# Mutating an antibody against bacterial thioredoxin

The target was bacterial thioredoxin: MSIRATETGFNPEYSEDAPSFEDVSDQKGITIIEFGAPWCGHCQAAEPAVKAVLEAKSFPHTKVYDGKGKPLGRAFKVKLWPTLILLQDGLEIDRIVRPIHEDEVEDLIAQASN

The starting antibody Fv, with heavy (HC) and light (LC) chains each numbered sequentially: VH: QVQLQESGPGLVKPSETLSLTCTVSGFSVKGAYWHWVRQAPGKGLEWLGVIYGKGFTKYNTPFTSRLTISVDTSKNQFSLKLSSVTAADTAVYYCAREDQLALDHWGQGTLVTVSS VL: EIVLTQSPDFQSVTPKEKVTITCRASQSVLFYLHWYQQKPDQSPKLLIKHADTLQSGIPSRFSGSGSGTDFTLTINSLEAEDAATYYCQQTLSRPDTFGQGTKLEIK

Here is the predicted structure of the unmutated complex.
């Protein structure tokens, strides 16, 4: 079953109903988790690039409304929004912070075919 | 301290391939994004392209068919190849490091002249 | 492709004067506008990134302002060593583009 706050490909909305760290860690395969907020200027600036790249893929995209004291963002040590994290079998492979260009998002997920 | 140094032939014949290498010291080439920029004599700056940490590249539109940027992590270098050159490709070529989208370190530049 | 138009193209200035250079983008670049200084036969040097963030080692007489389409580089009290060509650069939209340059000379 799908993890909460998750859509296949591009997820259009940050959800306050975040999965637990254990749920994320138990996932198999390639997944993308994104932390941010809908009012965040950098998140809004990143969205076109993230959408263009991820909507062409079939990866689970977990999109978490982050904030002070929220446990999942703290578990991944997120400091800036947006942060996109590439996971394989629940383990972080790499991340990017505040991407603007499709190029950087493409570079992140290029490791999924390695 | 981070230093970048361009190297390669200063003279290239028309229709041949211009090949340059940027040697990075004081910083791992894997730790940043790397750019090539050129400047024709007496002219402004022209962005050529970028290579990302995992090898993804993006090139300025006029160069997409002729330009290749690559990285050699074992030598801590990245390179530029520009095929089918003409006199219009005569310029000073700079390599540069990106920090948060801006180019915070530049090589000294190397003049490449395309002449018969 | 976003075109950056600098003004003026050239200015001859007296030391101690305040100098203002403008950069206008053909469409909004938000804050992704950077300023570089290039002295003759030297590589460009980053002065200001993200419109207003002065880089380490750059004298405080340099400042930047603006957002969207209109940006300004200010040299509050010009010194002789500031004679150079100044370029703005946008990095919001690929391809990255530079302004045509503004050359400052000392009277």
């Amino acid at each position: 079953m799908s993890i909460r706050a998750t859509e296949t490909g591009f997820n259009p909305e940050y959800s306050e109903d975040a999965p637990s760290f254990e749920d994320v860690s138990d996932q198999k395969g390639i997944t993308i988790i994104e932390f941010g907020a809908p009012w965040c200027g950098h998140c809004q600036a990143a969205e076109p690039a993230v959408k263009a790249v991820l909507e062409a893929k079939s990866f689970p995209h977990t999109k978490v409304y982050d904030g002070k004291g929220k446990p999942l963002g703290r578990a991944f040590k997120v400091k800036l929004w947006p942060t996109l994290i590439l996971l394989q079998d629940g383990l972080e492979i790499d991340r990017i912070v505040r991407p603007i260009h499709e190029d950087e998002v493409e570079d992140l997920i290029a490791q999924a075919s390695n | 301290q981070v230093q970048l140094q361009e190297s390669g032939p200063g003279l290239v014949k028309p229709s041949e391939t211009l090949s340059l290498t940027c040697t990075v010291s004081g910083f791992s080439v894997k730790g940043a994004y790397w750019h090539w920029v050129r400047q024709a004599p007496g002219k402004g700056l022209e962005w050529l392209g970028v290579i990302y940490g995992k090898g993804f590249t993006k090139y300025n539109t006029p160069f997409t068919s002729r330009l290749t940027i690559s990285v050699d992590t074992s030598k801590n270098q990245f390179s530029l190849k520009l095929s089918s050159v003409t006199a219009a490709d005569t310029a000073v070529y700079y390599c540069a490091r990106e920090d948060q989208l801006a180019l915070d370190h530049w090589g000294q530049g190397t003049l490449v002249t395309v002449s018969s | 492709e976003i075109v950056l138009t600098q003004s003026p193209d050239f200015q001859s200035v007296t030391p101690k004067e305040k100098v203002t250079i403008t950069c206008r983008a053909s469409q909004s670049v938000l804050f992704y506008l950077h300023w570089y200084q290039q002295k003759p036969d030297q590589s460009p040097k980053l002065l200001i990134k993200h419109a207003d963030t002065l880089q380490s080692g750059i004298p405080s007489r340099f400042s930047g302002s603006g957002s969207g389409t209109d940006f300004t580089l200010t040299i509050n009290s010009l010194e002789a060593e500031d004679a150079a060509t100044y370029y703005c650069q946008q990095t919001l939209s690929r391809p990255d583009t530079f302004g045509q340059g503004t050359k400052l000379e000392i009277k």

Every structure and every effect on binding described here came from computation, not from experiment.

1. Asparagine in place of both HC Tyr33 and HC Tyr52 came out far behind the starting design in the prediction. HC Tyr33 had hydrogen-bonded to target Glu104, while HC Tyr52 had hydrogen-bonded to target Asp103 and lain against Glu104 and Asp107. The variant could not be placed reliably on the target. Asparagine may have been too short to reach this acidic helix, though the trial did not separate the two mutations.

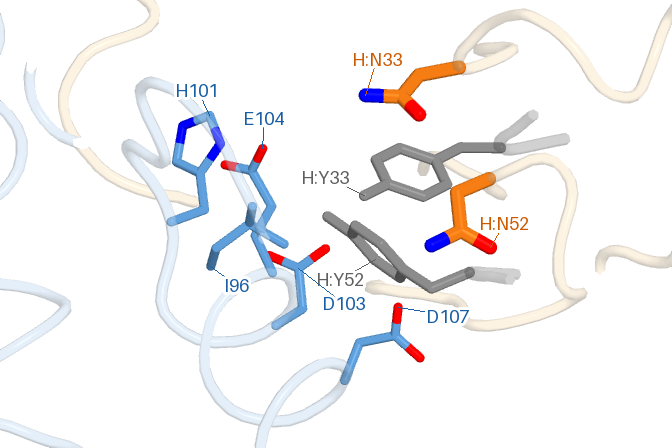
Asparagine in place of HC Tyr33 and HC Tyr52 near target Asp103, Glu104 and Asp107, with old side chains gray, new ones orange and target residues blue. Throughout, dashed lines are the polar contacts of just the one model drawn; the text counts only contacts that most of the models share.

2. Asparagine in place of HC Leu101 was predicted to be beneficial and became the baseline, the design to beat. The leucine, in CDR-H3, had rested against target Ile100, whereas asparagine only grazed Arg98 and Ile100. The gains appeared elsewhere: LC Phe31 met target Gly41, and LC Tyr32 hydrogen-bonded to target His42. Removing the leucine may have let the LC settle closer.

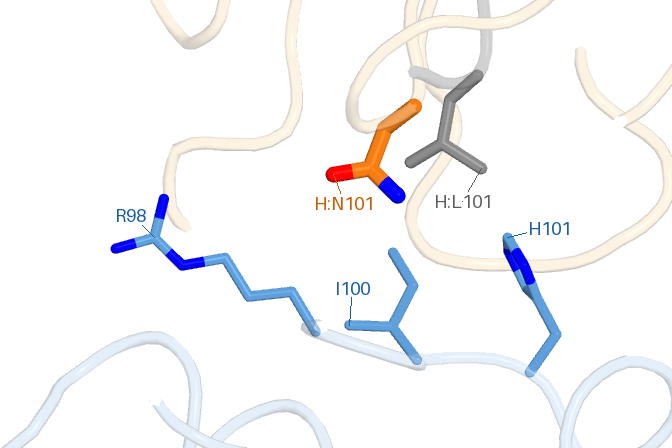
Asparagine in place of HC Leu101, with target Arg98, Ile100 and His101.

3. Aspartate in place of HC Lys58, together with glutamine in place of LC Arg94, fell far behind the baseline in the prediction. The lysine had touched target Asp103, and the arginine had formed a salt bridge with it and a hydrogen bond to target His101. No dependable model of the complex emerged. Removing two positive charges and adding a negative one beside Asp103 was probably a poor electrostatic match.

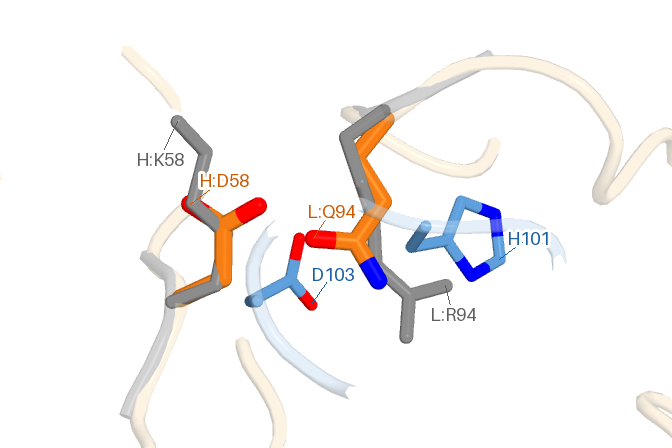
Aspartate in place of HC Lys58 and glutamine in place of LC Arg94, overlaid on the baseline pose near target His101 and Asp103.

4. With aspartate in place of HC Gln100, the design came out ahead in the prediction, and the mutation was kept. The glutamine had only brushed target Val97 and Arg98, but aspartate formed a salt bridge with Arg98. A nearly idle CDR-H3 position had gained a partner of opposite charge, which likely explained the improvement.

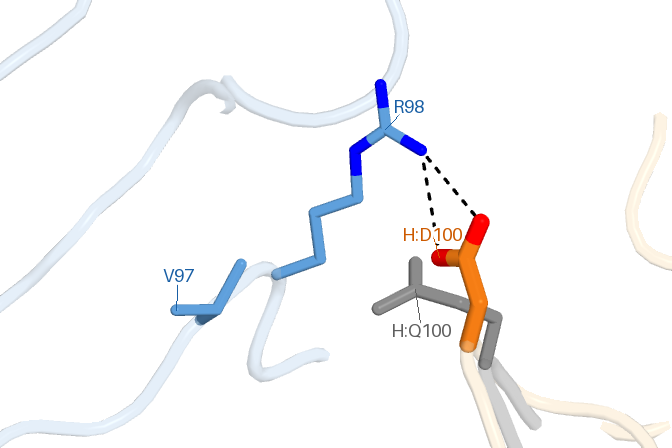
Aspartate in place of HC Gln100, with target Val97 and Arg98.

5. Threonine in place of LC Arg94 was predicted to be strongly deleterious. In this baseline the CDR-L3 arginine lay against target His101, and without it the antibody's position on the target was uncertain. A short, branched side chain presumably could not cover the histidine as arginine had.

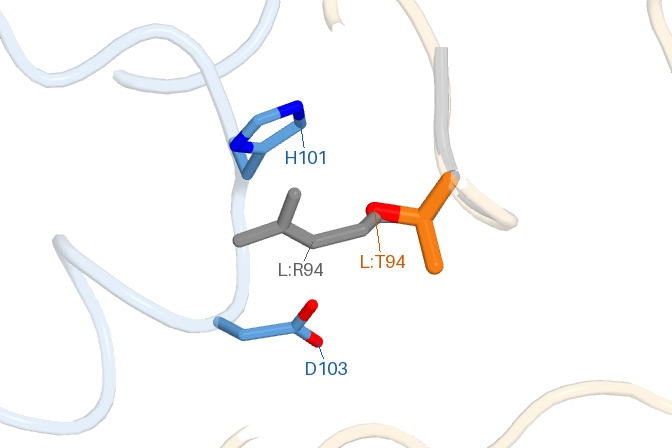
Threonine in place of LC Arg94, overlaid on the baseline pose near target His101 and Asp103.

6. Tryptophan in place of HC Tyr52 came out far behind in the prediction. The CDR-H2 tyrosine had spanned target Asp103, Glu104 and Asp107, while tryptophan kept only Asp107. Nearby, HC Lys54 lost its backbone hydrogen bond to target Asp107 and its contacts with Asp107 and Gln111. The larger ring seemed to disturb how the loop sat on the helix.

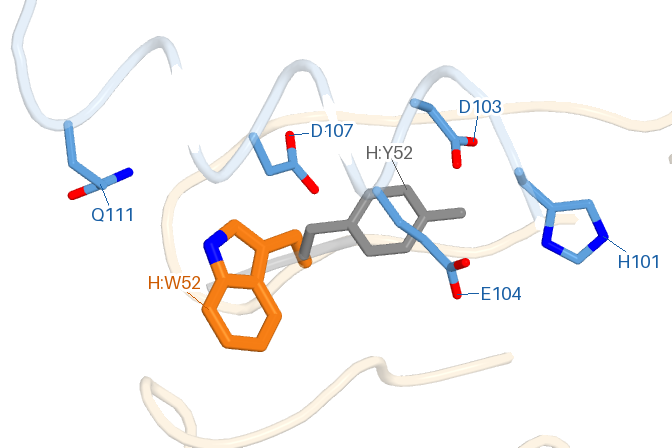
Tryptophan in place of HC Tyr52, with target Asp103, Glu104, Asp107 and Gln111.

7. Lysine in place of LC Arg94 was predicted to be highly deleterious. The arginine had leaned on target His101, and the lysine variant yielded no trustworthy arrangement to inspect. Since lysine preserved the positive charge, charge alone was apparently insufficient. Arginine's longer reach or its flat guanidinium group may have mattered.

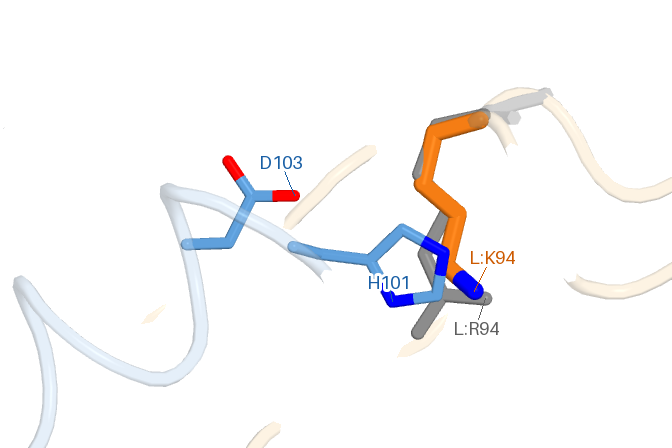
Lysine in place of LC Arg94, overlaid on the baseline pose near target His101 and Asp103.

8. Alanine in place of HC Lys58 left the design far behind in the prediction. Lysine had contacted target Asp103, and the alanine variant could not be positioned with confidence. As in trial 3, a long, positive side chain had been removed from beside an acidic residue, and here that loss alone appeared to be costly.

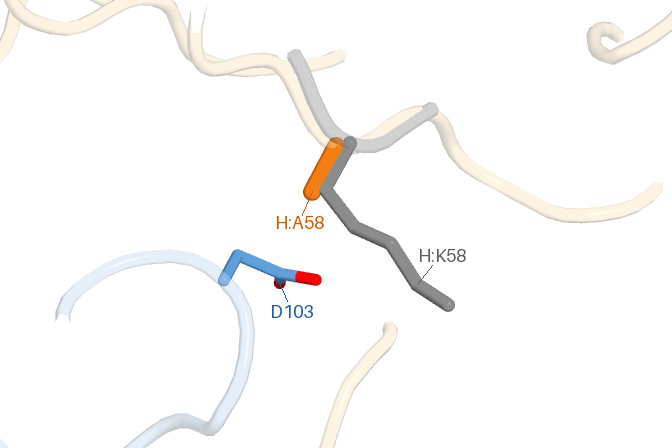
Alanine in place of HC Lys58, overlaid on the baseline pose near target Asp103.

9. Phenylalanine in place of HC Tyr52 was predicted to be deleterious, though less so than tryptophan. The ring still touched target Asp103, Glu104 and Asp107, but HC Lys54 and HC Gly55 lost their backbone hydrogen bonds to Asp107. The tyrosine hydroxyl may have helped position the loop, although its own contacts in the baseline did not show how.

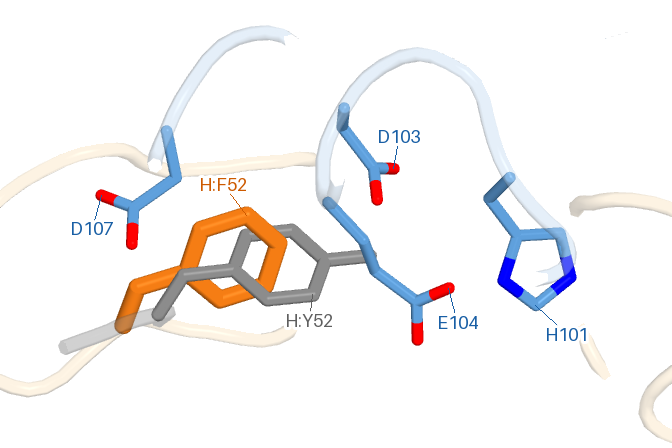
Phenylalanine in place of HC Tyr52, with target Asp103, Glu104 and Asp107.

10. Leucine in place of HC Asn101, a reversal of trial 2, came out far behind in the prediction, so asparagine stayed. Where asparagine had only skimmed the target, leucine regained its contact with target Ile100. However, the salt bridge from HC Asp100 to target Arg98 disappeared, as did the contacts of LC Leu30 with target Ala45 and LC Phe31 with target Gly41. The local hydrophobic fit seemed to come at the expense of the wider interface.

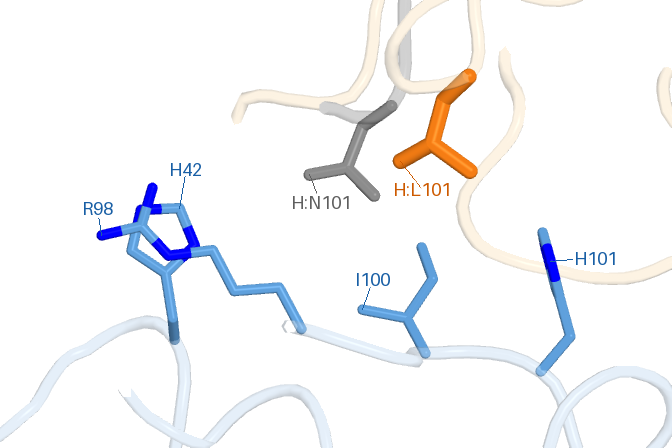
Leucine in place of HC Asn101, with target His42, Arg98 and Ile100.

11. Arginine in place of HC Phe56 was predicted to be beneficial and was carried forward. Both residues touched target Glu106 and Asp107 and made a backbone hydrogen bond to Asp107, but arginine traded a contact with target Ala110 for one with Asp103. A positive side chain probably suited these acidic neighbors better than a nonpolar ring, even though it formed no salt bridge in this model.

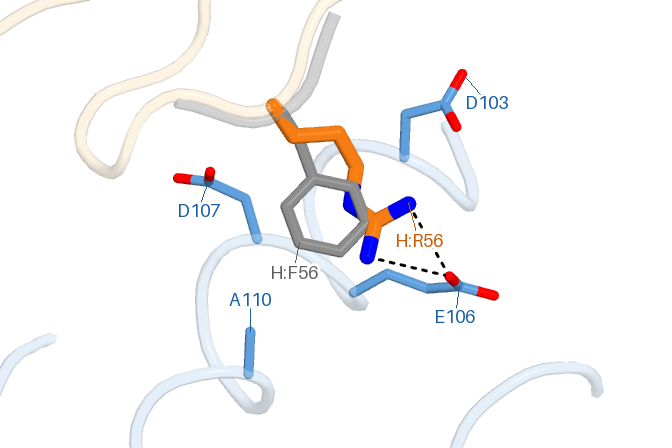
Arginine in place of HC Phe56, with target Asp103, Glu106, Asp107 and Ala110.

12. Alanine in place of HC Lys54 came out ahead in the prediction and joined the baseline. It gave up the lysine's salt bridge with target Asp94 while keeping the backbone hydrogen bond to Asp107 and the contacts with Asp107 and Gln111. These contacts did not explain the gain, but they suggested that the lysine's salt bridge had been dispensable.

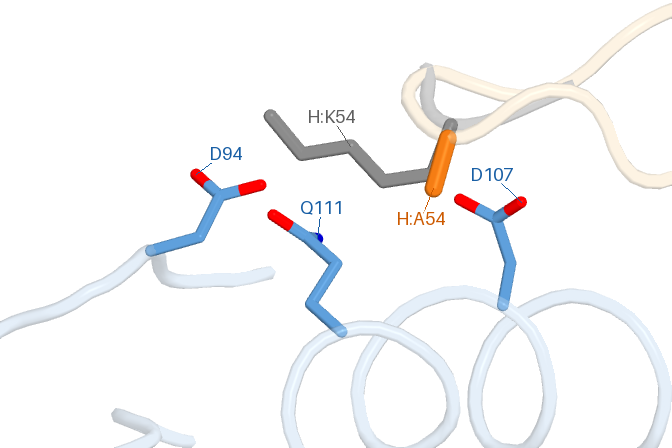
Alanine in place of HC Lys54, with target Asp94, Asp107 and Gln111.

13. Glycine in place of LC Phe31 was predicted to be strongly deleterious. The CDR-L1 ring had covered target Gly41 and His42, whereas glycine made no consistent contact. LC Leu30 also parted from target Ala45 and LC His50 from target His42, and HC Asn101 lost a hydrogen bond to the backbone of target Arg98. The ring appeared to steady this whole side of the interface.

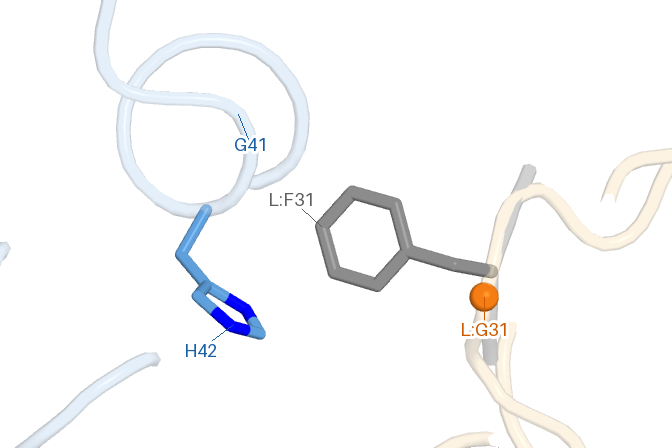
Glycine in place of LC Phe31, with target Gly41 and His42.

14. Arginine in place of HC Gly53, with serine in place of HC Ala54, moved the design ahead in the prediction, and both were kept. Each position retained its backbone hydrogen bond to target Asp107. Arginine added salt bridges to target Asp94 and Asp107, while serine added a hydrogen bond to Asp107 and lost touch with Gln111. HC Gly55 and HC Arg56 gave up backbone hydrogen bonds to target Asp107, and the latter no longer lay snugly against Asp103. The new polar contacts presumably outweighed these losses, but neither mutation could be credited alone.

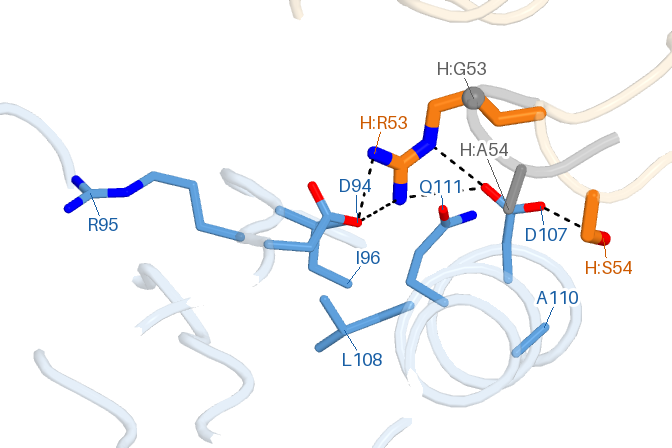
Arginine in place of HC Gly53 and serine in place of HC Ala54, with target Asp94, Asp107 and Gln111.

15. Arginine in place of LC Leu30, paired with asparagine in place of LC Thr91, was predicted to be neutral, and the baseline stood. Arginine kept the contact with target Ala45 and added a hydrogen bond to Gln44. Asparagine preserved the backbone hydrogen bond to target His101. Either both mutations mattered little or their effects offset each other.

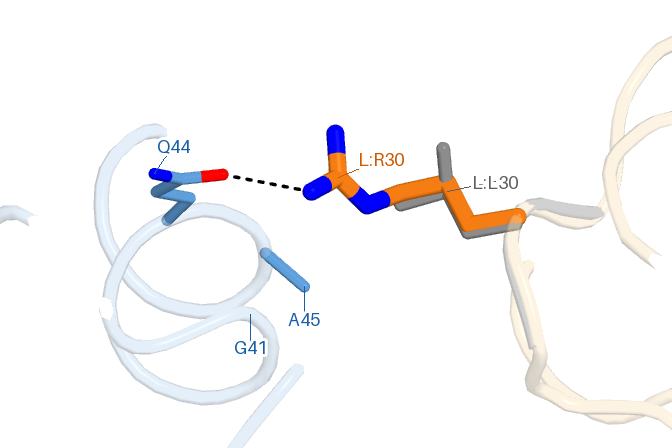
Arginine in place of LC Leu30, with target Gly41, Gln44 and Ala45.

The best design came from trial 14 and finished far ahead of the start in the prediction: VH: QVQLQESGPGLVKPSETLSLTCTVSGFSVKGAYWHWVRQAPGKGLEWLGVIYRSGRTKYNTPFTSRLTISVDTSKNQFSLKLSSVTAADTAVYYCAREDDNALDHWGQGTLVTVSS VL: EIVLTQSPDFQSVTPKEKVTITCRASQSVLFYLHWYQQKPDQSPKLLIKHADTLQSGIPSRFSGSGSGTDFTLTINSLEAEDAATYYCQQTLSRPDTFGQGTKLEIK

Its interface was modelled with confidence, and it differed from the start at HC Arg53, Ser54, Arg56, Asp100 and Asn101.

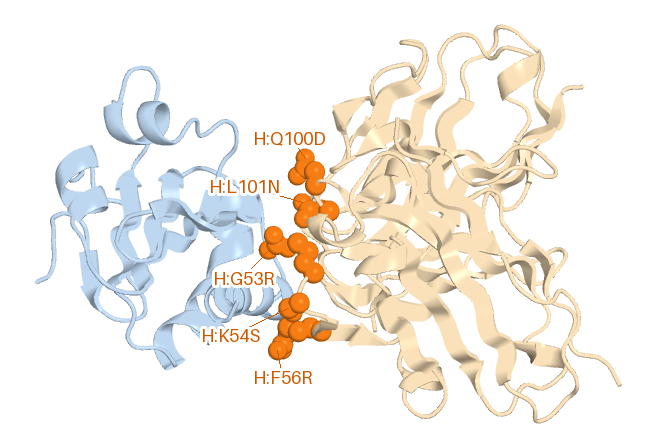
The whole final complex, with the target pale blue, the antibody pale orange and the side chains that differ from the start as orange spheres.

Against this target, the predictions favored a positively charged CDR-H2 facing the acidic patch. In the final model, HC Arg53 paired with target Asp94 and Asp107, and HC Arg56 and Lys58 paired with target Asp103. Tyrosine was the best residue tried at HC 52, and a small side chain suited HC 54. In CDR-H3, the predictions preferred aspartate at HC 100, opposite target Arg98, and a polar asparagine at HC 101. On the LC, they favored an aromatic ring at position 31 over target Gly41 and His42, and arginine specifically at position 94 against target His101.

The changes to avoid, by the same predictions, were replacing LC Arg94 even with lysine, trimming HC Lys58 or LC Phe31, swapping HC Tyr52 for another aromatic residue, and putting leucine at HC 101.